Scientist: A phenylalanine stands out among the small polar side chains at this site on an LTD domain-containing protein from Paracoccaceae. Facing it is a helical minibinder of 91 residues.

The target sequence is MATTAYSLVEDWIAQNRYTASGDTDIILSNTGARIVTWSLTDTNAKPQITVKQGHPVLPFQSRAMRLKDGERIWLAGENATASLGV

The starting binder is SEAERMSKIILEHLKLYLPNLAKVAYEDKELAKMYLNTLKEHAKAHPGIAKALNKMIKVAEKVIASDSKKEILALIKEMQEIVAEKLKDYQ

Co-folded model of the target and the binder:
Amino acid sequence: MATTAYSLVEDWIAQNRYTASGDTDIILSNTGARIVTWSLTDTNAKPQITVKQGHPVLPFQSRAMRLKDGERIWLAGENATASLGV
Amino acid sequence: SEAERMSKIILEHLKLYLPNLAKVAYEDKELAKMYLNTLKEHAKAHPGIAKALNKMIKVAEKVIASDSKKEILALIKEMQEIVAEKLKDYQ
Repeated sequence: MATTAYSLVEDWIAQNRYTASGDTDIILSNTGARIVTWSLTDTNAKPQITVKQGHPVLPFQSRAMRLKDGERIWLAGENATASLGV
Repeated sequence: SEAERMSKIILEHLKLYLPNLAKVAYEDKELAKMYLNTLKEHAKAHPGIAKALNKMIKVAEKVIASDSKKEILALIKEMQEIVAEKLKDYQ
């Protein structure tokens, strides 16, 4: 399946992290009514910013982006849901 | 093709939105308008699914215009059927 669904929390946790294998075009969608936030890192260490300082995706919106090989995208948001298409 | 892959992903995500939209659209029309705007953006960006998305846009406009919870839920189900049918092209 090209789409992975996430049930998010107000914290950067590994369960809600995707690591790109090769340069990868993705679509991140906020599938619900709560704000989704995302952040990128080059390692498995959690982002040094708070969840509220992450980049927002508003309810029912999508963001297309390209991840570099090995880049991690972390997803968060209290009671939020998201889908990541790869 | 890359265009077909992205179109499939868009349809999958639009389908996943709909149960959650059904929970909130009667109470908050701004959320239904956000969904409508996302449909419009994807229809412009993805020609291969634009016809299906234009059908969904017309139904979403009716959701926004409706004062009936029963009618809104039926219209959302209609959108679910449109996206599910189009997804058959991407098996």

Colleague: Every structure and binding effect we discuss is a computed prediction, not a measurement.

Scientist: The first step is Y35E, in the binder's second helix, where Y35 rests against that phenylalanine, target F60. How do you rate it?

Colleague: Most likely very harmful to predicted binding. No reliable pose emerges, perhaps because a charge sits poorly beside the aromatic ring.

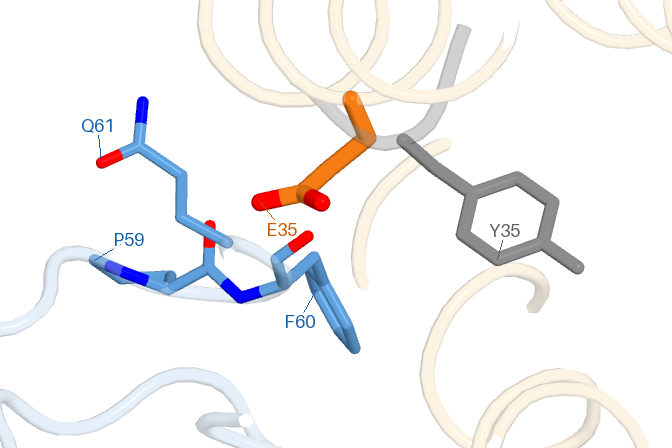
Y35E is overlaid on the earlier pose near target P59, F60 and Q61, with the old side chain gray, the new one orange and target residues blue. Only one of the repeated predictions is pictured each time, with dashes for its possible hydrogen bonds; the text goes by what most predictions agree on, which may be fewer bonds.

Scientist: Binder H13, in the first helix, hydrogen-bonds to target T3 and S29 and touches I27, S83 and L84. What happens with H13F?

Colleague: Predicted binding deteriorates sharply, with no convincing placement. Phenylalanine cannot make those hydrogen bonds, which probably matters here.

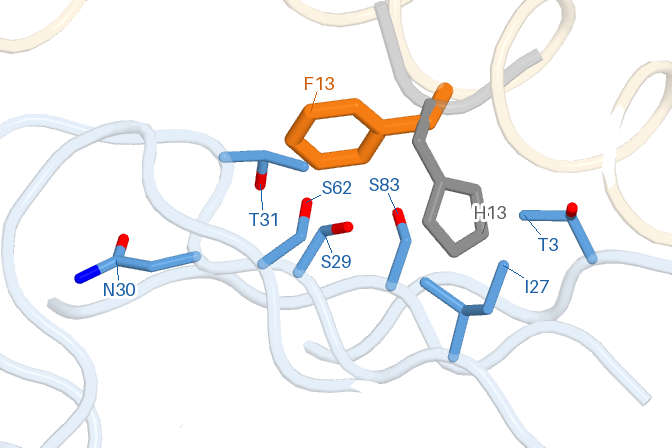
H13F is overlaid on the earlier pose near target T3, I27, S29 and S83.

Scientist: Binder I10 lies against target I27. Does I10V gain or lose affinity?

Colleague: It is predicted to gain a great deal, and becomes the current lead. Valine only grazes I27, while binder H13 trades its hydrogen bond to target T3 for one to S83. The smaller side chain may let the helix settle better.

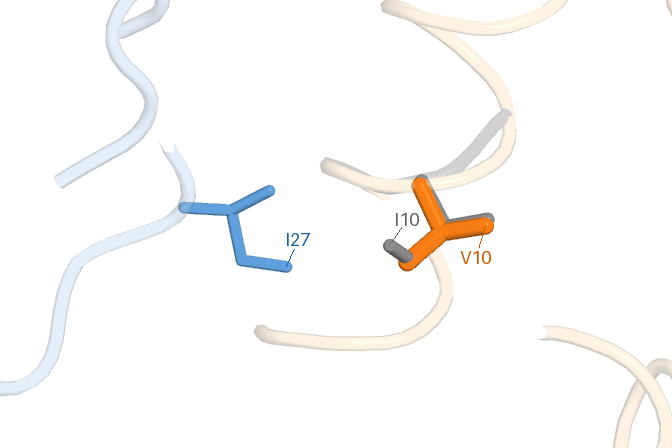
I10V is shown beside target I27.

Scientist: Back to binder Y35, against target F60. How would you rate Y35S?

Colleague: Beneficial in the prediction, so it joins I10V in the current lead. Serine hardly reaches F60. Binder E12 and H13 recover contacts with target T3, though binder Y17 loses hold of target S29. Shedding bulk without adding charge may ease the fit.

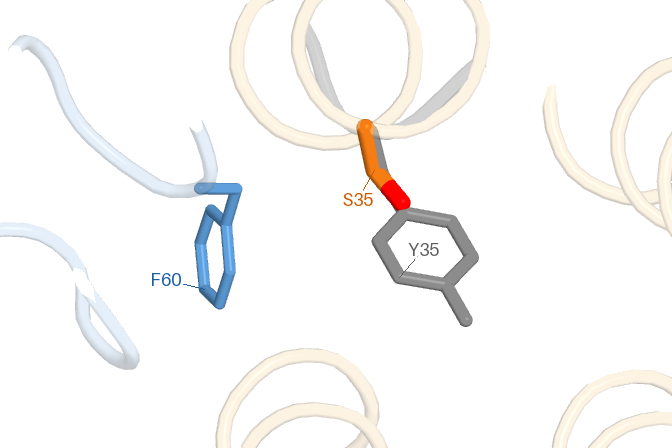
Y35S is shown beside target F60.

Scientist: Binder E12 touches target T3 and hydrogen-bonds to it. What does E12K do to binding?

Colleague: It is expected to deteriorate badly, and no dependable pose appears. Lysine cannot accept a hydrogen bond from threonine, a plausible cause.

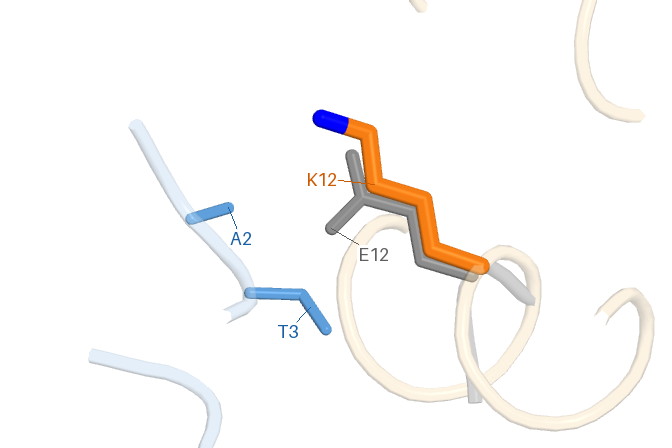
E12K is overlaid on the earlier pose near target A2 and T3.

Scientist: Would E12F, replacing the same partner of target T3, gain or lose affinity?

Colleague: The prediction is a heavy loss. The ring lies against target M1 instead, and binder H13 loses T3 and its bond to the target's G85 backbone. The glutamate seems to support its neighbor's contacts.

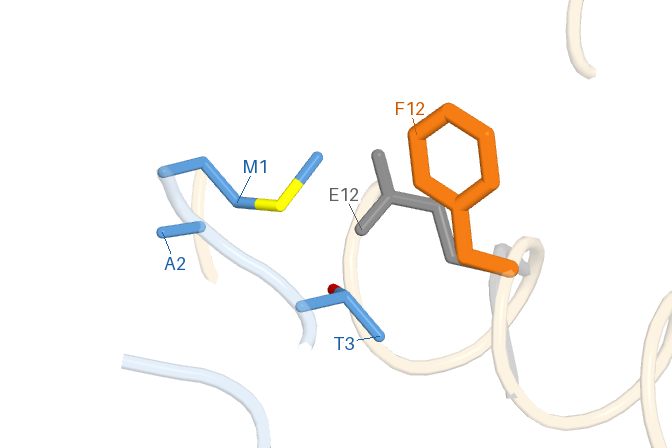
E12F is shown with target M1, A2 and T3.

Scientist: Binder V59, in the third helix, has no lasting target contact. How does V59I rate?

Colleague: Most likely neutral for modelled binding, and it isn't kept. Isoleucine is also away from the target.

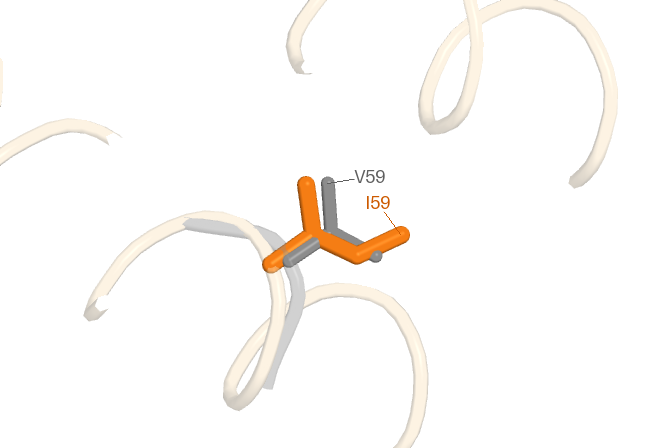
V59I is shown with no target residue close enough to draw.

Scientist: What happens when E12Y replaces the glutamate bonded to target T3?

Colleague: Predicted binding weakens. Tyrosine touches T3 without the hydrogen bond, and binder H13 again loses T3. A hydroxyl on a bulky ring is apparently no substitute for the carboxylate.

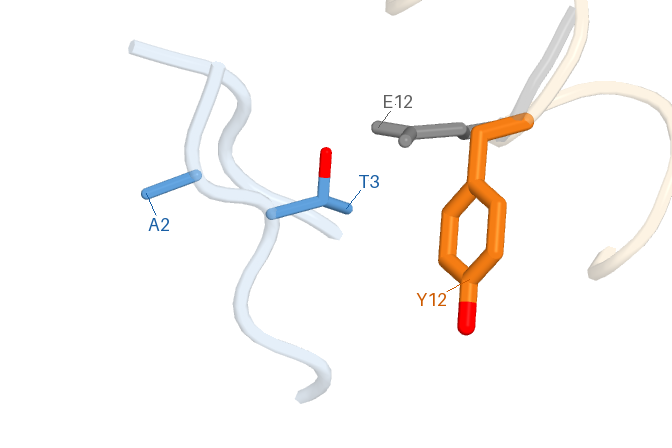
E12Y is shown with target A2 and T3.

Scientist: Binder S35 just brushes target F60. Is S35A likely to gain or lose affinity?

Colleague: Neither; predicted affinity holds, and serine stays. Alanine does rest against F60, but the tie suggests that being small and uncharged matters more than the hydroxyl.

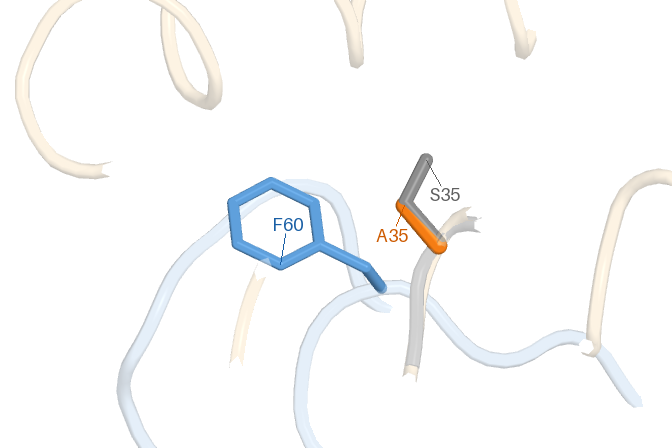
S35A is shown beside target F60.

Scientist: In the current lead, Y17 lies against target T31 and F60. How do you rate Y17M?

Colleague: Beneficial, by the prediction, and it is carried forward. Methionine touches the same residues. With the tyrosine's earlier hydrogen bonds already gone, a flexible nonpolar chain may fit that surface better.

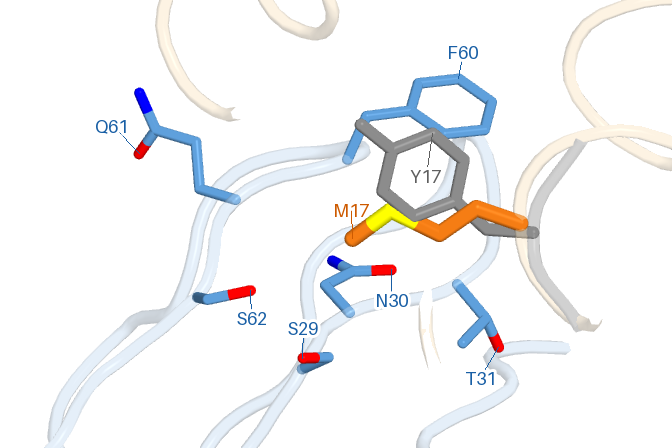
Y17M is shown with target S29, T31, F60 and S62.

Scientist: Binder L21 also sits against target F60. What happens with L21W?

Colleague: Computed binding deteriorates. Tryptophan still meets F60, but binder I9 loses target V86, and binder H13 its bond to target S83. The larger ring may shift the first helix.

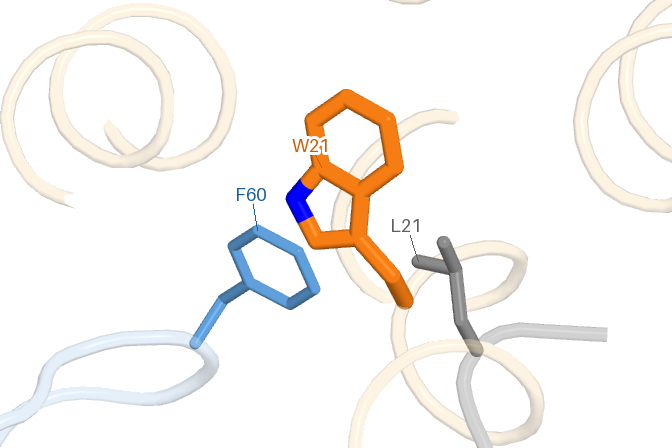
L21W is shown beside target F60.

Scientist: Binder E2 is near target D25, another negative charge. Does E2D gain or lose affinity?

Colleague: Probably neither in the prediction, so the current lead stands. The shorter aspartate has no steady target contact, and binder R5 loses its bond to the target's V86 backbone. Any relief from repulsion may be small or offset.

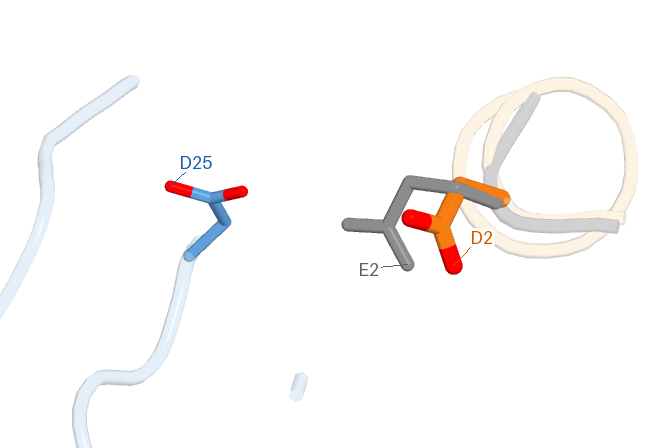
E2D is shown near target D25.

Scientist: The next step is M34L, where the binder's methionine covers target L58 and P59. Your rating?

Colleague: Neutral for predicted binding, and methionine stays. Leucine keeps only P59, suggesting that the L58 contact adds little.

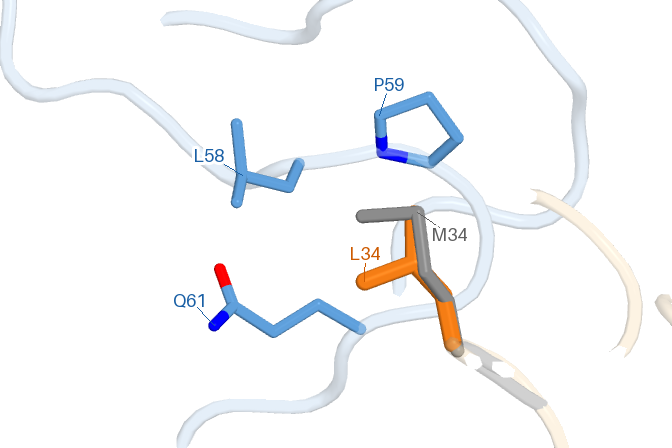
M34L is shown with target L58, P59 and Q61.

Scientist: Binder N20 hydrogen-bonds to the backbone of target T31 and touches F60. What does N20F do?

Colleague: Predicted binding falls steeply, leaving no trustworthy pose. The ring cannot supply that hydrogen bond and may crowd the target's loop.

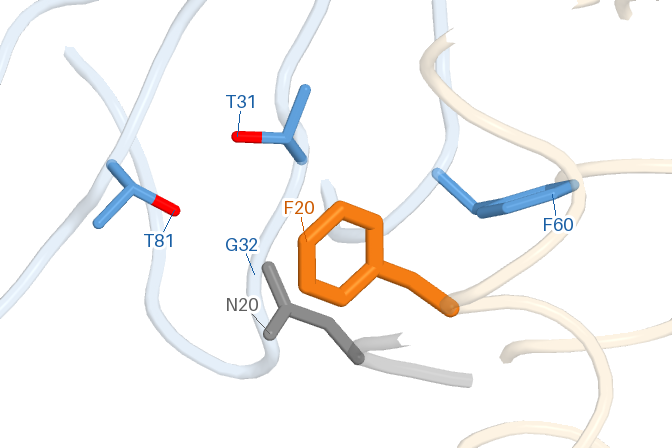
N20F is shown with target T31, G32, F60 and T81.

Scientist: Binder V10 lightly touches target I27. Would V10K gain or lose affinity?

Colleague: It is expected to lose a lot. Lysine skims target I27 and S62, while binder M6, I9 and E12 lose packing against target D25, V86 and T3, respectively. A long, charged chain probably unsettles the helix.

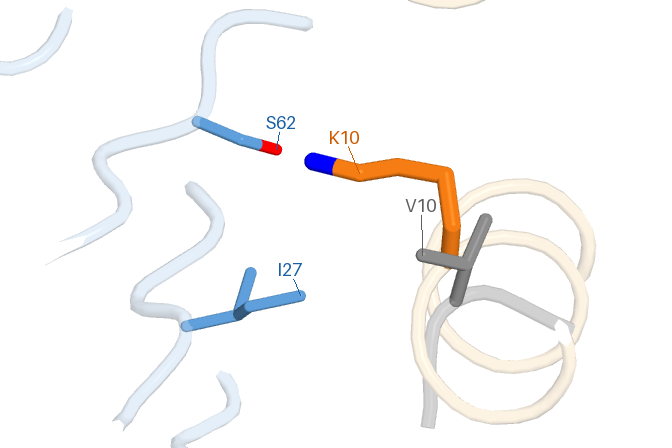
V10K is shown with target I27 and S62.

Scientist: Binder L16 makes glancing contact with target T3, A5, T31 and S83. How does L16Y rate?

Colleague: Most likely neutral, as modelled, and it isn't adopted. Tyrosine sits more fully against T3, A5 and T31, but binder H13 loses its bond to S83, possibly cancelling the benefit.

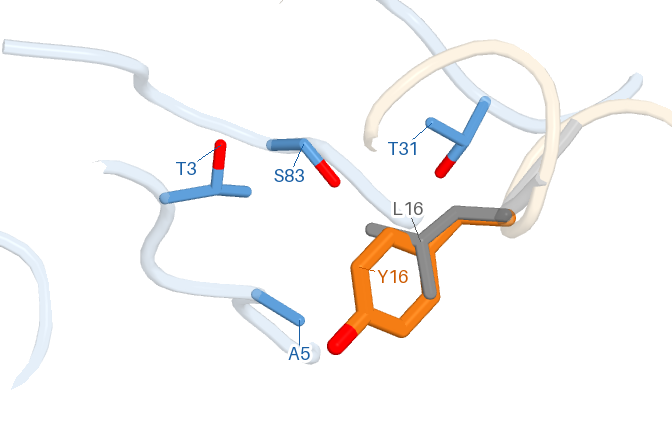
L16Y is shown with target T3, A5, T31 and S83.

Scientist: Binder I9 nestles among target A2, I27, G85 and V86. What happens with I9R?

Colleague: Binding is predicted to deteriorate severely, with no credible pose. That nonpolar patch probably cannot accommodate a large charged group.

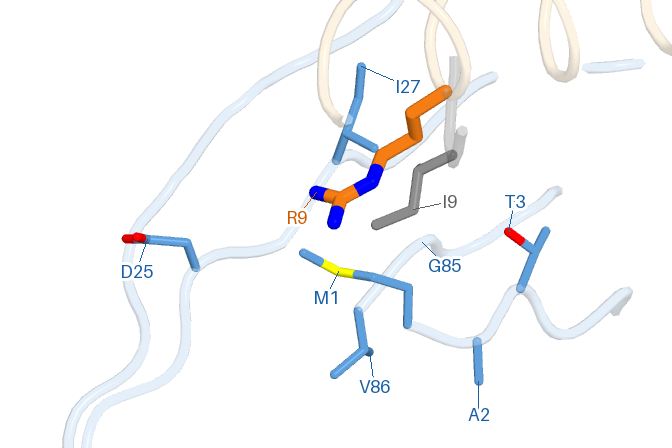
I9R is shown with target A2, I27, G85 and V86.

Scientist: E2N removes the binder's negative charge near target D25. Does it gain or lose affinity?

Colleague: Likely neither; computed affinity holds, and E2 stays. Asparagine barely reaches D25. Together with E2D, this suggests the repulsion costs little.

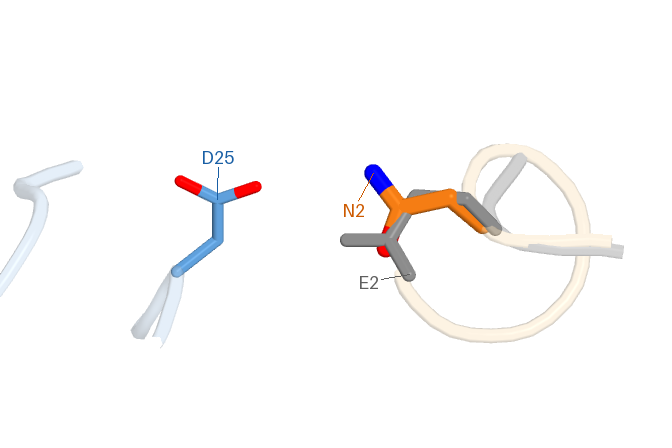
E2N is shown near target D25.

Scientist: How do you rate M34V, at the methionine touching target L58 and P59?

Colleague: Neutral in the prediction, leaving the current lead unchanged. Valine only brushes target P59, F60 and Q61, so close packing here seems dispensable.

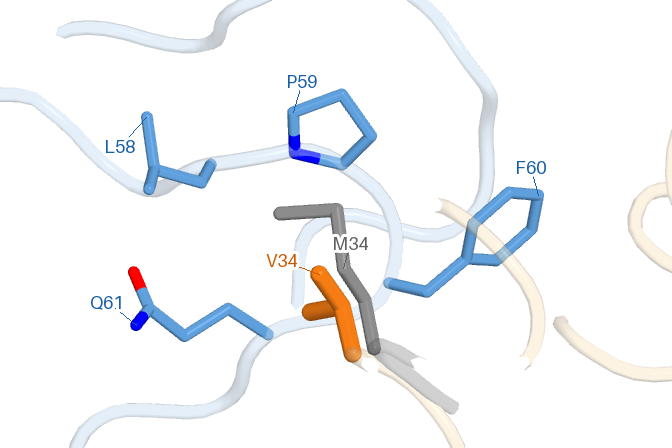
M34V is shown with target L58, P59, F60 and Q61.

Scientist: Which design comes out best overall?

Colleague: The one carrying I10V, Y35S and Y17M. It is predicted to bind far better than the start, with a confidently modelled interface.

Its sequence is SEAERMSKIVLEHLKLMLPNLAKVAYEDKELAKMSLNTLKEHAKAHPGIAKALNKMIKVAEKVIASDSKKEILALIKEMQEIVAEKLKDYQ

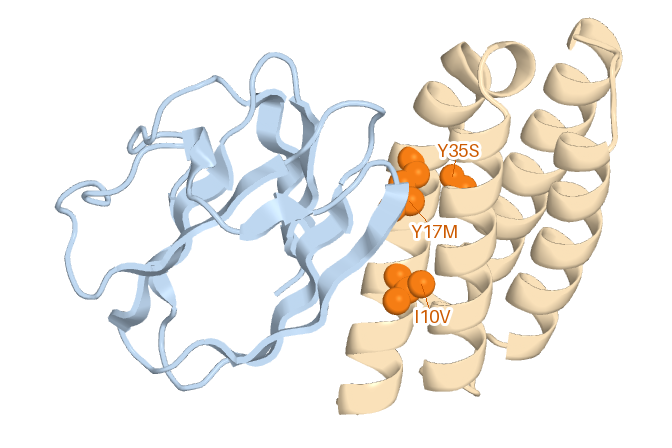
The whole complex shows the target in pale blue and the binder in pale orange, with the side chains changed by I10V, Y17M and Y35S as orange spheres.

Scientist: So what does this target want from a binder?

Colleague: The predictions favor a first helix that combines nonpolar packing with specific hydrogen bonds. Binder I9 fills the patch around target I27 and V86, and beside it valine does better at position 10 than isoleucine or lysine. Binder E12 bonds to target T3, binder H13 to target T3, S29 and S83, and binder N20 to the target's T31 backbone.

Around target F60, they favor moderately sized nonpolar side chains, binder M17 and L21, with a small, uncharged serine or alanine at position 35. Binder V24, L31, T38 and H42 also meet the target, but no step tests them. Positions 2, 16, 34 and 59 tolerate the edits tried, without clear gain.

The predictions argue against aromatic replacements for the hydrogen-bonding residues at 12, 13 and 20, tryptophan at 21, positive charges at 9, 10 and 12, and glutamate at 35.